Side-chain swaps in a minibinder against an NAD(P)-binding domain-containing protein

The target is an NAD(P)-binding domain-containing protein.

Target sequence: MSTFLVFGATGGTGKHFVEICLANGHTVRALVRTPAKLGATLGHERLAVTQGSIGDAELLEPLVRGADYVVCMVGDAAAQQAADVNAAFVRTLVPLMRRLGVARLLYQAGALSRHYRLPLPAASWLLRNTLARSGGLLGQHRDNEAVIQFLFHEAQDIEWIVHRAAIIYKGPSRGVLVRSESRSGLAAFVDIAEYNYRAVQDPTAVHTCDLSVYQ

Starting binder sequence: DILTIPEKMDAALAVIKALKKFGYEENDPLVMMFRNLYDTLDKRKRAGDHDDKKASKMLEKLINGFGDDE

Modelled complex:
Amino acid sequence: MSTFLVFGATGGTGKHFVEICLANGHTVRALVRTPAKLGATLGHERLAVTQGSIGDAELLEPLVRGADYVVCMVGDAAAQQAADVNAAFVRTLVPLMRRLGVARLLYQAGALSRHYRLPLPAASWLLRNTLARSGGLLGQHRDNEAVIQFLFHEAQDIEWIVHRAAIIYKGPSRGVLVRSESRSGLAAFVDIAEYNYRAVQDPTAVHTCDLSVYQ
Amino acid sequence: DILTIPEKMDAALAVIKALKKFGYEENDPLVMMFRNLYDTLDKRKRAGDHDDKKASKMLEKLINGFGDDE
Repeated sequence: MSTFLVFGATGGTGKHFVEICLANGHTVRALVRTPAKLGATLGHERLAVTQGSIGDAELLEPLVRGADYVVCMVGDAAAQQAADVNAAFVRTLVPLMRRLGVARLLYQAGALSRHYRLPLPAASWLLRNTLARSGGLLGQHRDNEAVIQFLFHEAQDIEWIVHRAAIIYKGPSRGVLVRSESRSGLAAFVDIAEYNYRAVQDPTAVHTCDLSVYQ
Repeated sequence: DILTIPEKMDAALAVIKALKKFGYEENDPLVMMFRNLYDTLDKRKRAGDHDDKKASKMLEKLINGFGDDE
């Protein structure tokens, strides 16, 4: 029985993650801009919803206090085109976690965001610089990389885990995702959520920045 | 810098080639996704659809890691 603080709970991965936590008897705190998007889950007795955004720093302290696990699955491509909004949020969140004694953080990035030291594989680089260049995708990759750099260089005292999640397949489960240093694929939301649920509770995942691939 | 539909088609083939060089099989779901993308773009090109922005938005939804069409 643990308390999970979830950012991005209404997203494709986040909805499944919240459902997995609740099904396993955990308590969930969620900060969401639009609570109605949680649907029937909104009324669950072990789900506490706060309406707001990651930019509302005044809301964070009561949310973080006493949490066992913090999980960030946030993305807003339009906002990220204009600014590193996720990096700004994590730079606010981490000092608060330190002060309140909350150690464990999982941050979901994407497969097109670089590891903190390694270059992108050739296919990922081509995809990012051609097909994934337009709209808000470039900003999102830059913002994720800013988070990754901050965690690596400035947050080694936090038990952070970065999951550079596979390209999303909007469909049913395809199996079990496992850690990978080099390969990625096409993954269902629910499988990414299951991966995040296992990884955030796994001490051996702390300070990793891995891709995931089906077993 | 929005790629034209023909340029997107060339990029899809380049991504497939890079995946296969790294050891992905032709029937891998990721490779197949880019094959299907190529075919979809080819249909648009043959139909005279030159809306490069619409094609880019389609690709953004397909490739983006946050996953929702909202």

Every structure described here, and every gain, loss or tie, comes from computation rather than measurement.

The first mutant carries D1W, at the binder's N-terminus, and ranks far lower than the starting design. Asp1 only grazes the target's Arg133, yet with tryptophan there the binder can no longer be placed reliably. So slight a contact does not explain so large a drop, and the aspartate stays.

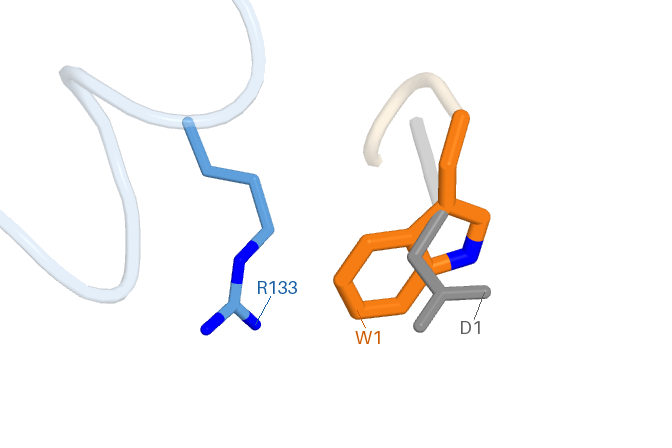
D1W beside target Arg133, with the old side chain in gray, the new one in orange and target residues in blue. In every panel, a dashed line is a polar contact in that particular model; a bond that most other predictions lack is treated as absent in the text.

With V15F and L19Y together in the binder's first helix, the modelled interface deteriorates sharply. Val15 rests against the target's Leu126 and Leu127, and Leu19 against its Ala123, whereas the mutant has no dependable docked position. Two aromatic rings may be too bulky where these helices meet, though either swap could be responsible. Neither is kept.

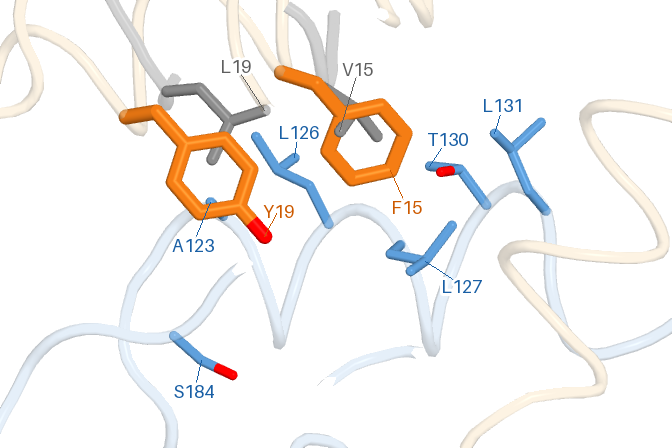
V15F and L19Y, with target residues including Ala123, Leu126 and Leu127.

L59F, in the third helix, is predicted to diminish binding greatly. Leu59 is one of several binder side chains gathered around the target's Leu131. Phenylalanine is also hydrophobic, but its broad, rigid ring may not fit that cluster. The mutant's placement is too uncertain to confirm this, and the starting design remains the best so far.

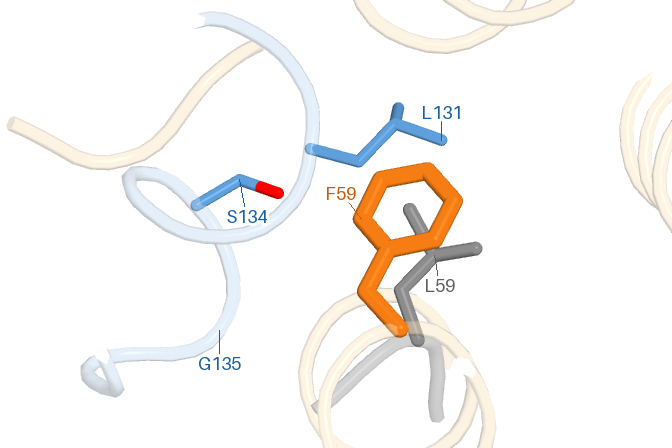
L59F near target Leu131, Ser134 and Gly135.

The next mutant pairs G65I with D68Q in the binder's C-terminal tail and ranks much worse. Gly65 brushes the target's Gln108 and Ile168, while Asp68 hydrogen bonds to the backbone of target Gly12. No trustworthy complex emerges after the swaps. Isoleucine could restrict a bend that glycine allows, or glutamine could be a poorer hydrogen-bond partner, but the two effects cannot be separated. Both swaps are dropped.

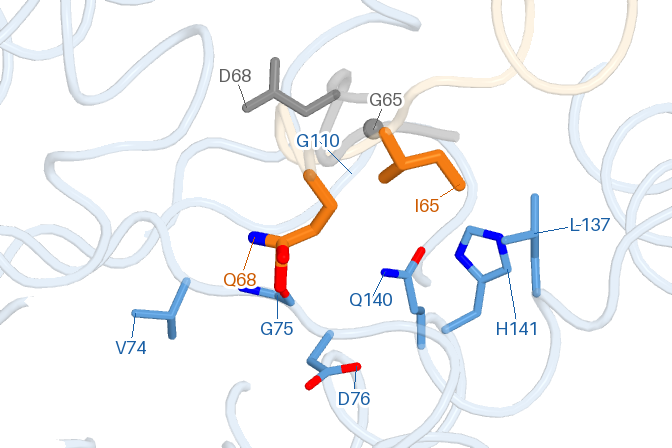
G65I and D68Q, with target residues including Val74, Gly75, Leu137 and Gln140.

S56H, in the third helix, ranks lower than the starting design. Ser56 lies just within reach of the target's Ser134, and with histidine the binder's position becomes uncertain. There may be too little room for a ring at this end of the target helix. Serine is retained.

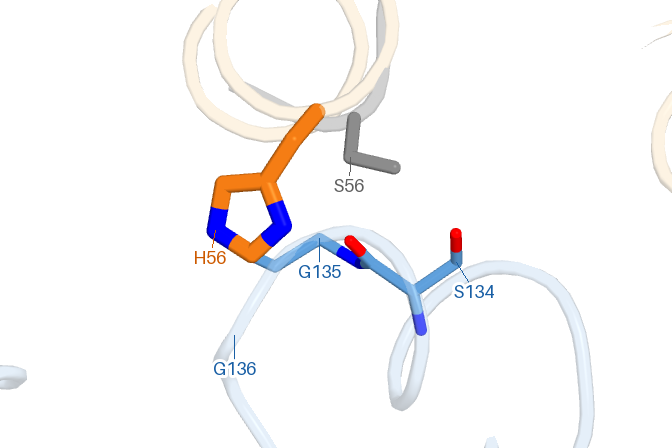
S56H alongside target Ser134, Gly135 and Gly136.

F22E, toward the end of the first helix, is predicted to boost binding greatly. Phe22 lies against the target's Ser182 and Arg183, whereas Glu22 hydrogen bonds to the backbone of target Ala122 and Ala123. These alanines begin a helix, where free amide groups and a partial positive charge suit a carboxylate, so the gain plausibly comes from capping that helix. Elsewhere, binder Leu30 picks up target Leu186, and binder Phe66 loses target Gln140. This mutant becomes the best design so far.

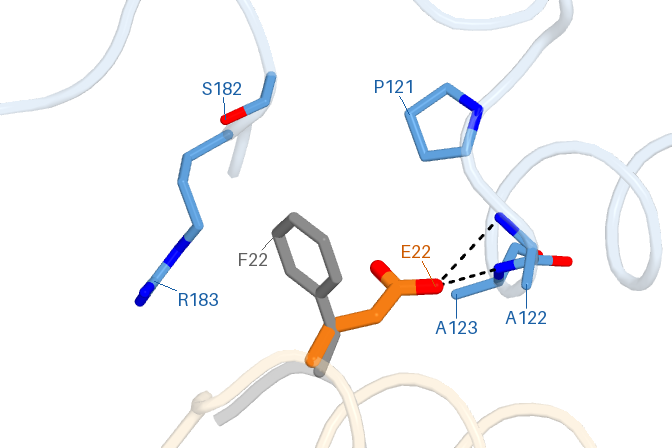
F22E with target Pro121, Ala122, Ala123, Ser182 and Arg183.

When L59I is added in the third helix, the modelled interface improves. Isoleucine meets the target's Leu131 just as leucine does, and the contacts change elsewhere: binder Phe66 settles against target Gly75 and Gln140, while binder Ile63 leaves Leu131. Taken with the phenylalanine result, this suggests that shape matters at position 59, beyond hydrophobicity alone. L59I is carried forward with F22E.

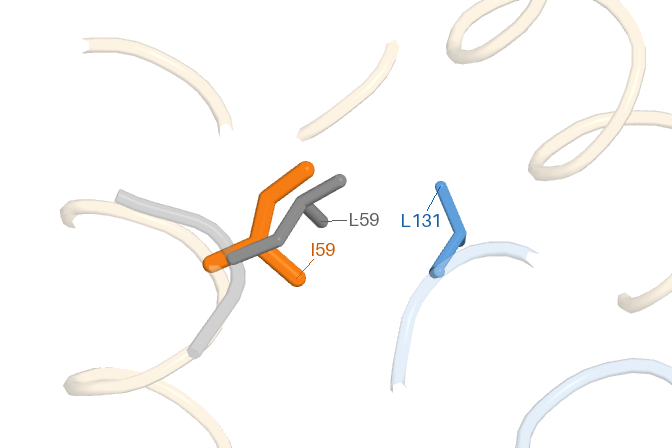
L59I next to target Leu131.

Y24T, in the loop after the first helix, leaves the ranking essentially unchanged. Tyr24 leans on the target's Arg183 and hydrogen bonds to the backbone of its Ser184, while the shorter threonine makes no lasting contact. Those interactions apparently contribute less than their appearance suggests. With nothing gained, tyrosine stays.

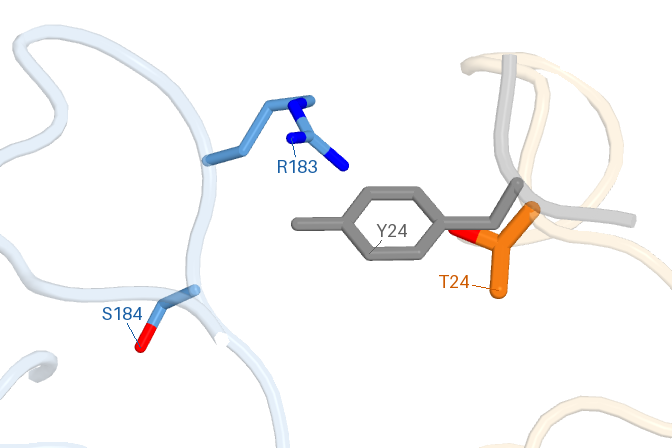
Y24T by target Arg183 and Ser184.

The E22I mutant ranks far worse than the best design so far. Isoleucine cannot reproduce the glutamate's hydrogen bonds to the backbone of target Ala122 and Ala123, and it merely skims target Arg183. A new hydrogen bond from binder Lys8 to target Ser134 does not make up the difference. Both hydrophobic residues seen here fall well below glutamate, which supports the capping interpretation, and Glu22 remains.

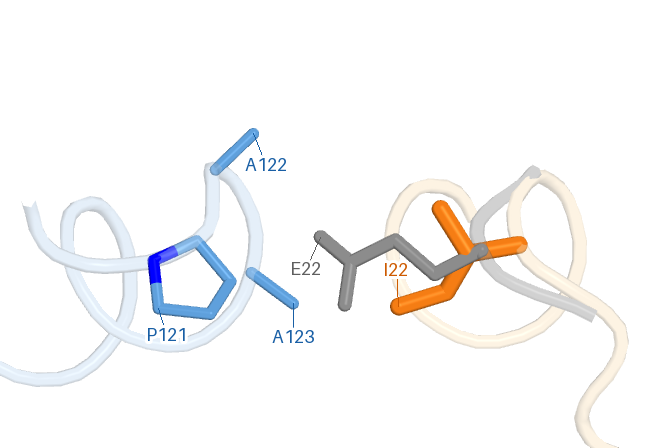
E22I with target Pro121, Ala122 and Ala123.

L3M, in the N-terminal loop, has no clear effect on predicted binding. Methionine preserves the leucine's contact with target Thr130, reaches target Ser134 as well, and hydrogen bonds to that serine through its own backbone. Such a bond needs no particular side chain, and the two hydrophobic residues seem to serve about equally. The swap is not adopted.

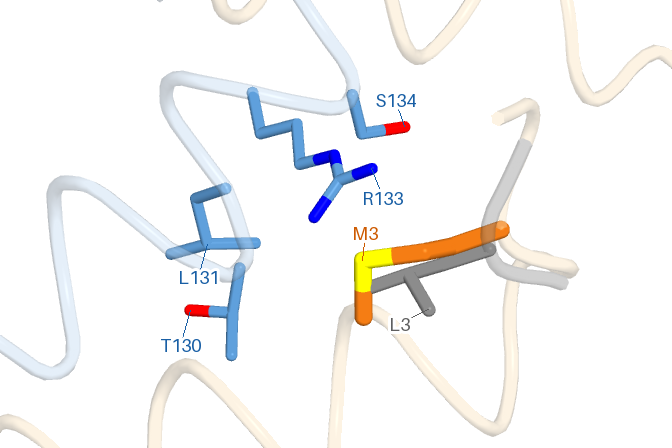
L3M among target Thr130, Leu131, Arg133 and Ser134.

With A18E in the first helix, the design ranks about level with the best so far. Glutamate touches the target's Ala122 and Ala123 as alanine does, and far away the backbone of binder Glu70 gains a hydrogen bond to target Arg33. Since Glu22 already engages the start of that target helix, a second carboxylate may have little to add. Alanine is kept.

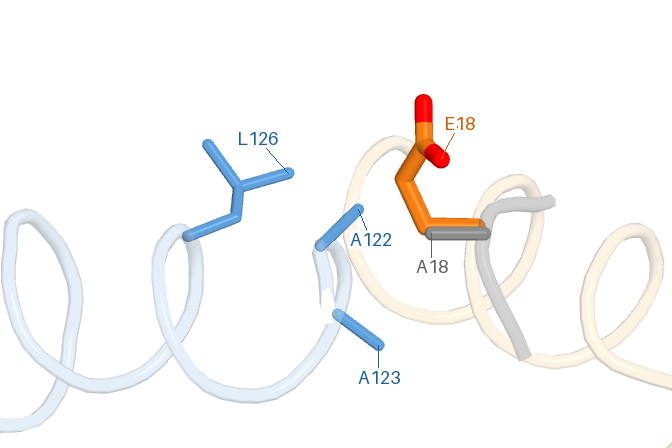
A18E facing target Ala122, Ala123 and Leu126.

A mutant combining E60H and I63L in the third helix ranks higher. Glu60 contacts only the target's Leu137; His60 keeps that contact, lies against target Gly135 and hydrogen bonds to its backbone. Ile63 touches target Ala132 and Leu137, whereas Leu63 gives up Leu137 and nestles among the target's Leu127, Leu131, Ala132 and Ile167. The new hydrogen bond, the fuller hydrophobic fit or both could account for the gain, as neither swap is tested alone. Both join F22E and L59I in the best design so far.

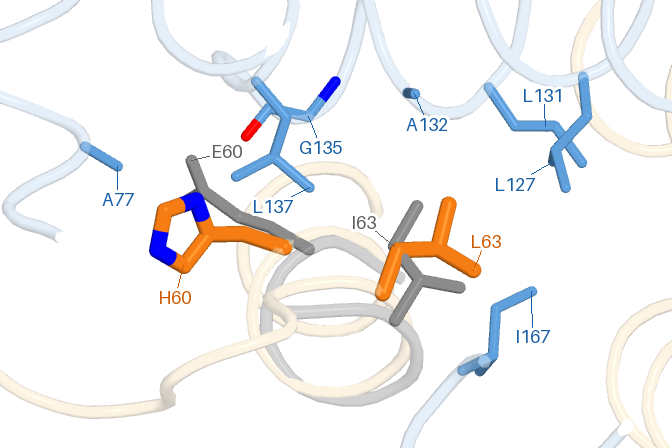
E60H and I63L, with target residues including Leu127, Leu131, Ala132, Gly135, Leu137 and Ile167.

N64D, just past the third helix, is predicted to leave binding much as it is. Asn64 rests on the target's Leu137, while aspartate makes only glancing contact with that residue and with target Gln140 and Ile168. The position appears to tolerate a negative charge of similar size without benefiting from it, so asparagine stays.

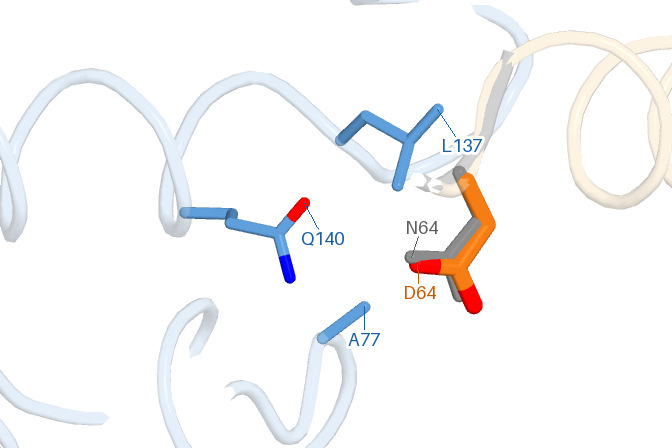
N64D near target Ala77, Leu137 and Gln140.

After A18V, back in the first helix, the modelled interface holds steady. In the current design Ala18 touches the target's Ala123, and valine extends this to its Ala122. A little extra hydrophobic surface seems to count for no more here than the glutamate does, and the swap is set aside.

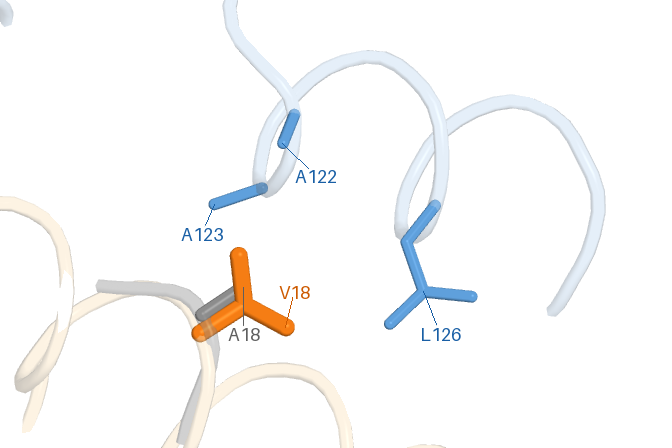
A18V opposite target Ala122, Ala123 and Leu126.

P29I, near the start of the second helix, ranks far lower. Pro29 sits against the target's Arg174 and Leu186, and with isoleucine the binder finds no well-defined place on the target. Proline often suits the first turn of a helix, so its compact ring may both set the local backbone and fit this patch. It is retained.

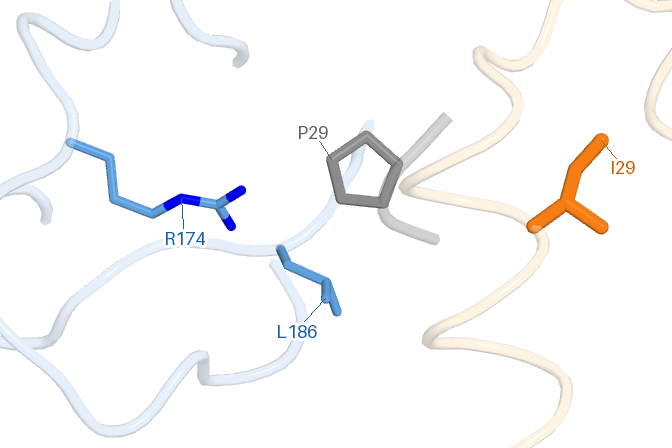
P29I, with the variant laid onto the earlier design's pose, beside target Arg174 and Leu186.

Together, A18G in the first helix and E70P at the C-terminus rank about the same as the best design so far. Glycine keeps only a faint contact with target Ala123. Glu70 lies against the target's Gly8, Thr10 and Arg33 and forms a salt bridge with the arginine, while proline just brushes target Asp76. Binder Leu63 also loses target Leu127. That these losses cost so little suggests the terminal salt bridge is dispensable, though the swaps could offset each other. Neither goes forward.

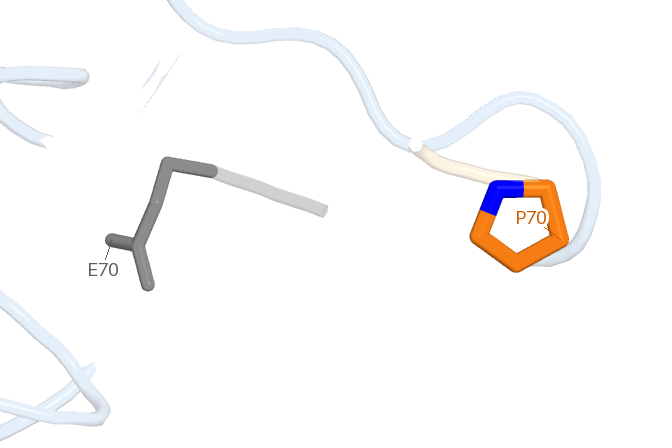
E70P, with the old binder laid onto the new pose and no target residue close enough to be drawn.

With L3K in the N-terminal loop and L37R in the second helix, the modelled interface deteriorates severely. In the current design Leu3 contacts the target's Thr130 and Ser134, with a backbone hydrogen bond to the latter, and Leu37 lightly touches target Leu131. Neither new residue holds a contact. Binder Ile2 moves onto target Thr130 and Leu131, and binder Ala18 gains target Ala122, but the binder's Pro29, Met33 and Ser56 lose their respective links to the target's Leu186, Ile167 and Ser134 backbone. Charges in place of leucines may unsettle the binder's packing or seating, though the loss cannot be assigned to either swap. Both leucines stay.

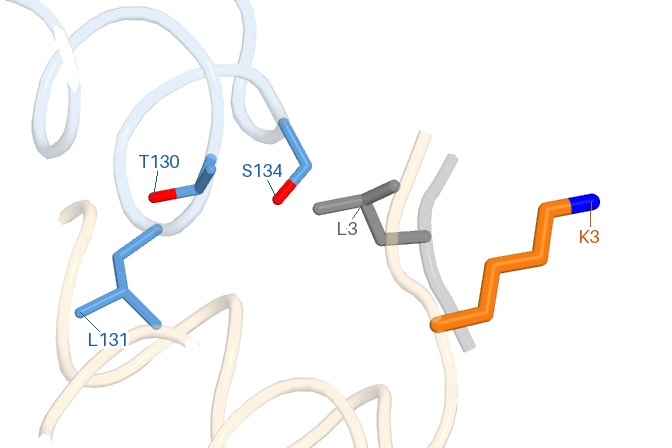
L3K with target Thr130, Leu131 and Ser134.

E25P, in the loop between the first two helices, makes no appreciable difference to the ranking. Glu25 has no persistent partner on the target, and proline only grazes the target's Arg183. The loop seems to accept the stiffer residue without profit, and the swap is not taken up.

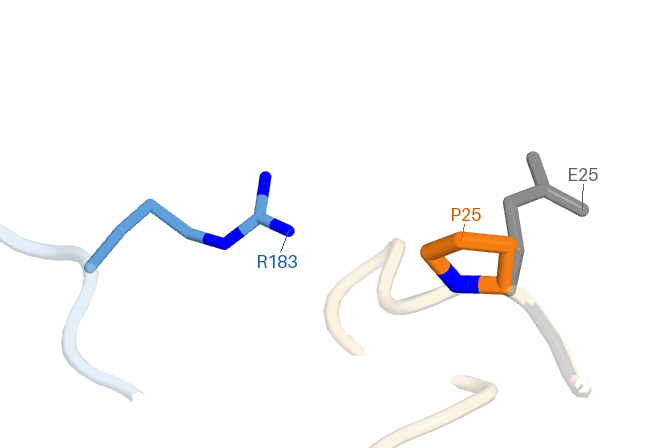
E25P close to target Arg183.

The best design overall carries F22E, L59I, E60H and I63L. It ranks far higher than the starting design, and its interface is predicted with confidence.

Final binder sequence: DILTIPEKMDAALAVIKALKKEGYEENDPLVMMFRNLYDTLDKRKRAGDHDDKKASKMIHKLLNGFGDDE

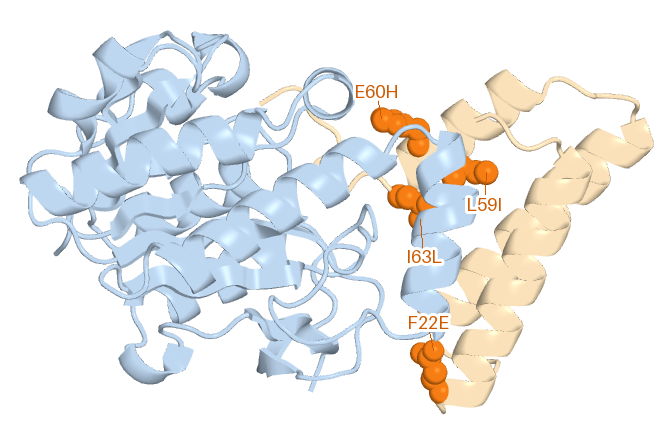
The whole final complex, with the target in pale blue, the binder in pale orange and the side chains that differ from the start as orange spheres.

The predictions favor a binder that fits closely around the target's hydrophobic helix face at Leu127 and Leu131. The binder's Ala11, Val15, Phe34, Ile59 and Leu63 supply that surface, helped by Lys8, with Leu3 and Leu19 at either side. Isoleucine is preferred to leucine at position 59, and phenylalanine fares badly there. Binder Pro29, Leu30 and Met33 cover a neighboring patch around target Leu186, where the proline is worth preserving.

The favored polar side chains are those that reach the target's backbone. The clearest case is glutamate at binder position 22, meeting target Ala122 and Ala123. Histidine at 60 bonds to target Gly135 and is favored in combination with leucine at 63, while a small serine suits position 56, beside target Ser134. Binder positions 18, 24, 25, 64 and 70 tolerate the swaps tried but gain nothing from them.

The predictions argue against a hydrophobic residue at binder position 22, tryptophan at 1, histidine at 56 and isoleucine at 29. They also disfavor three changes tested only as pairs: aromatics at 15 and 19, positive charges at 3 and 37, and isoleucine at 65 with glutamine at 68.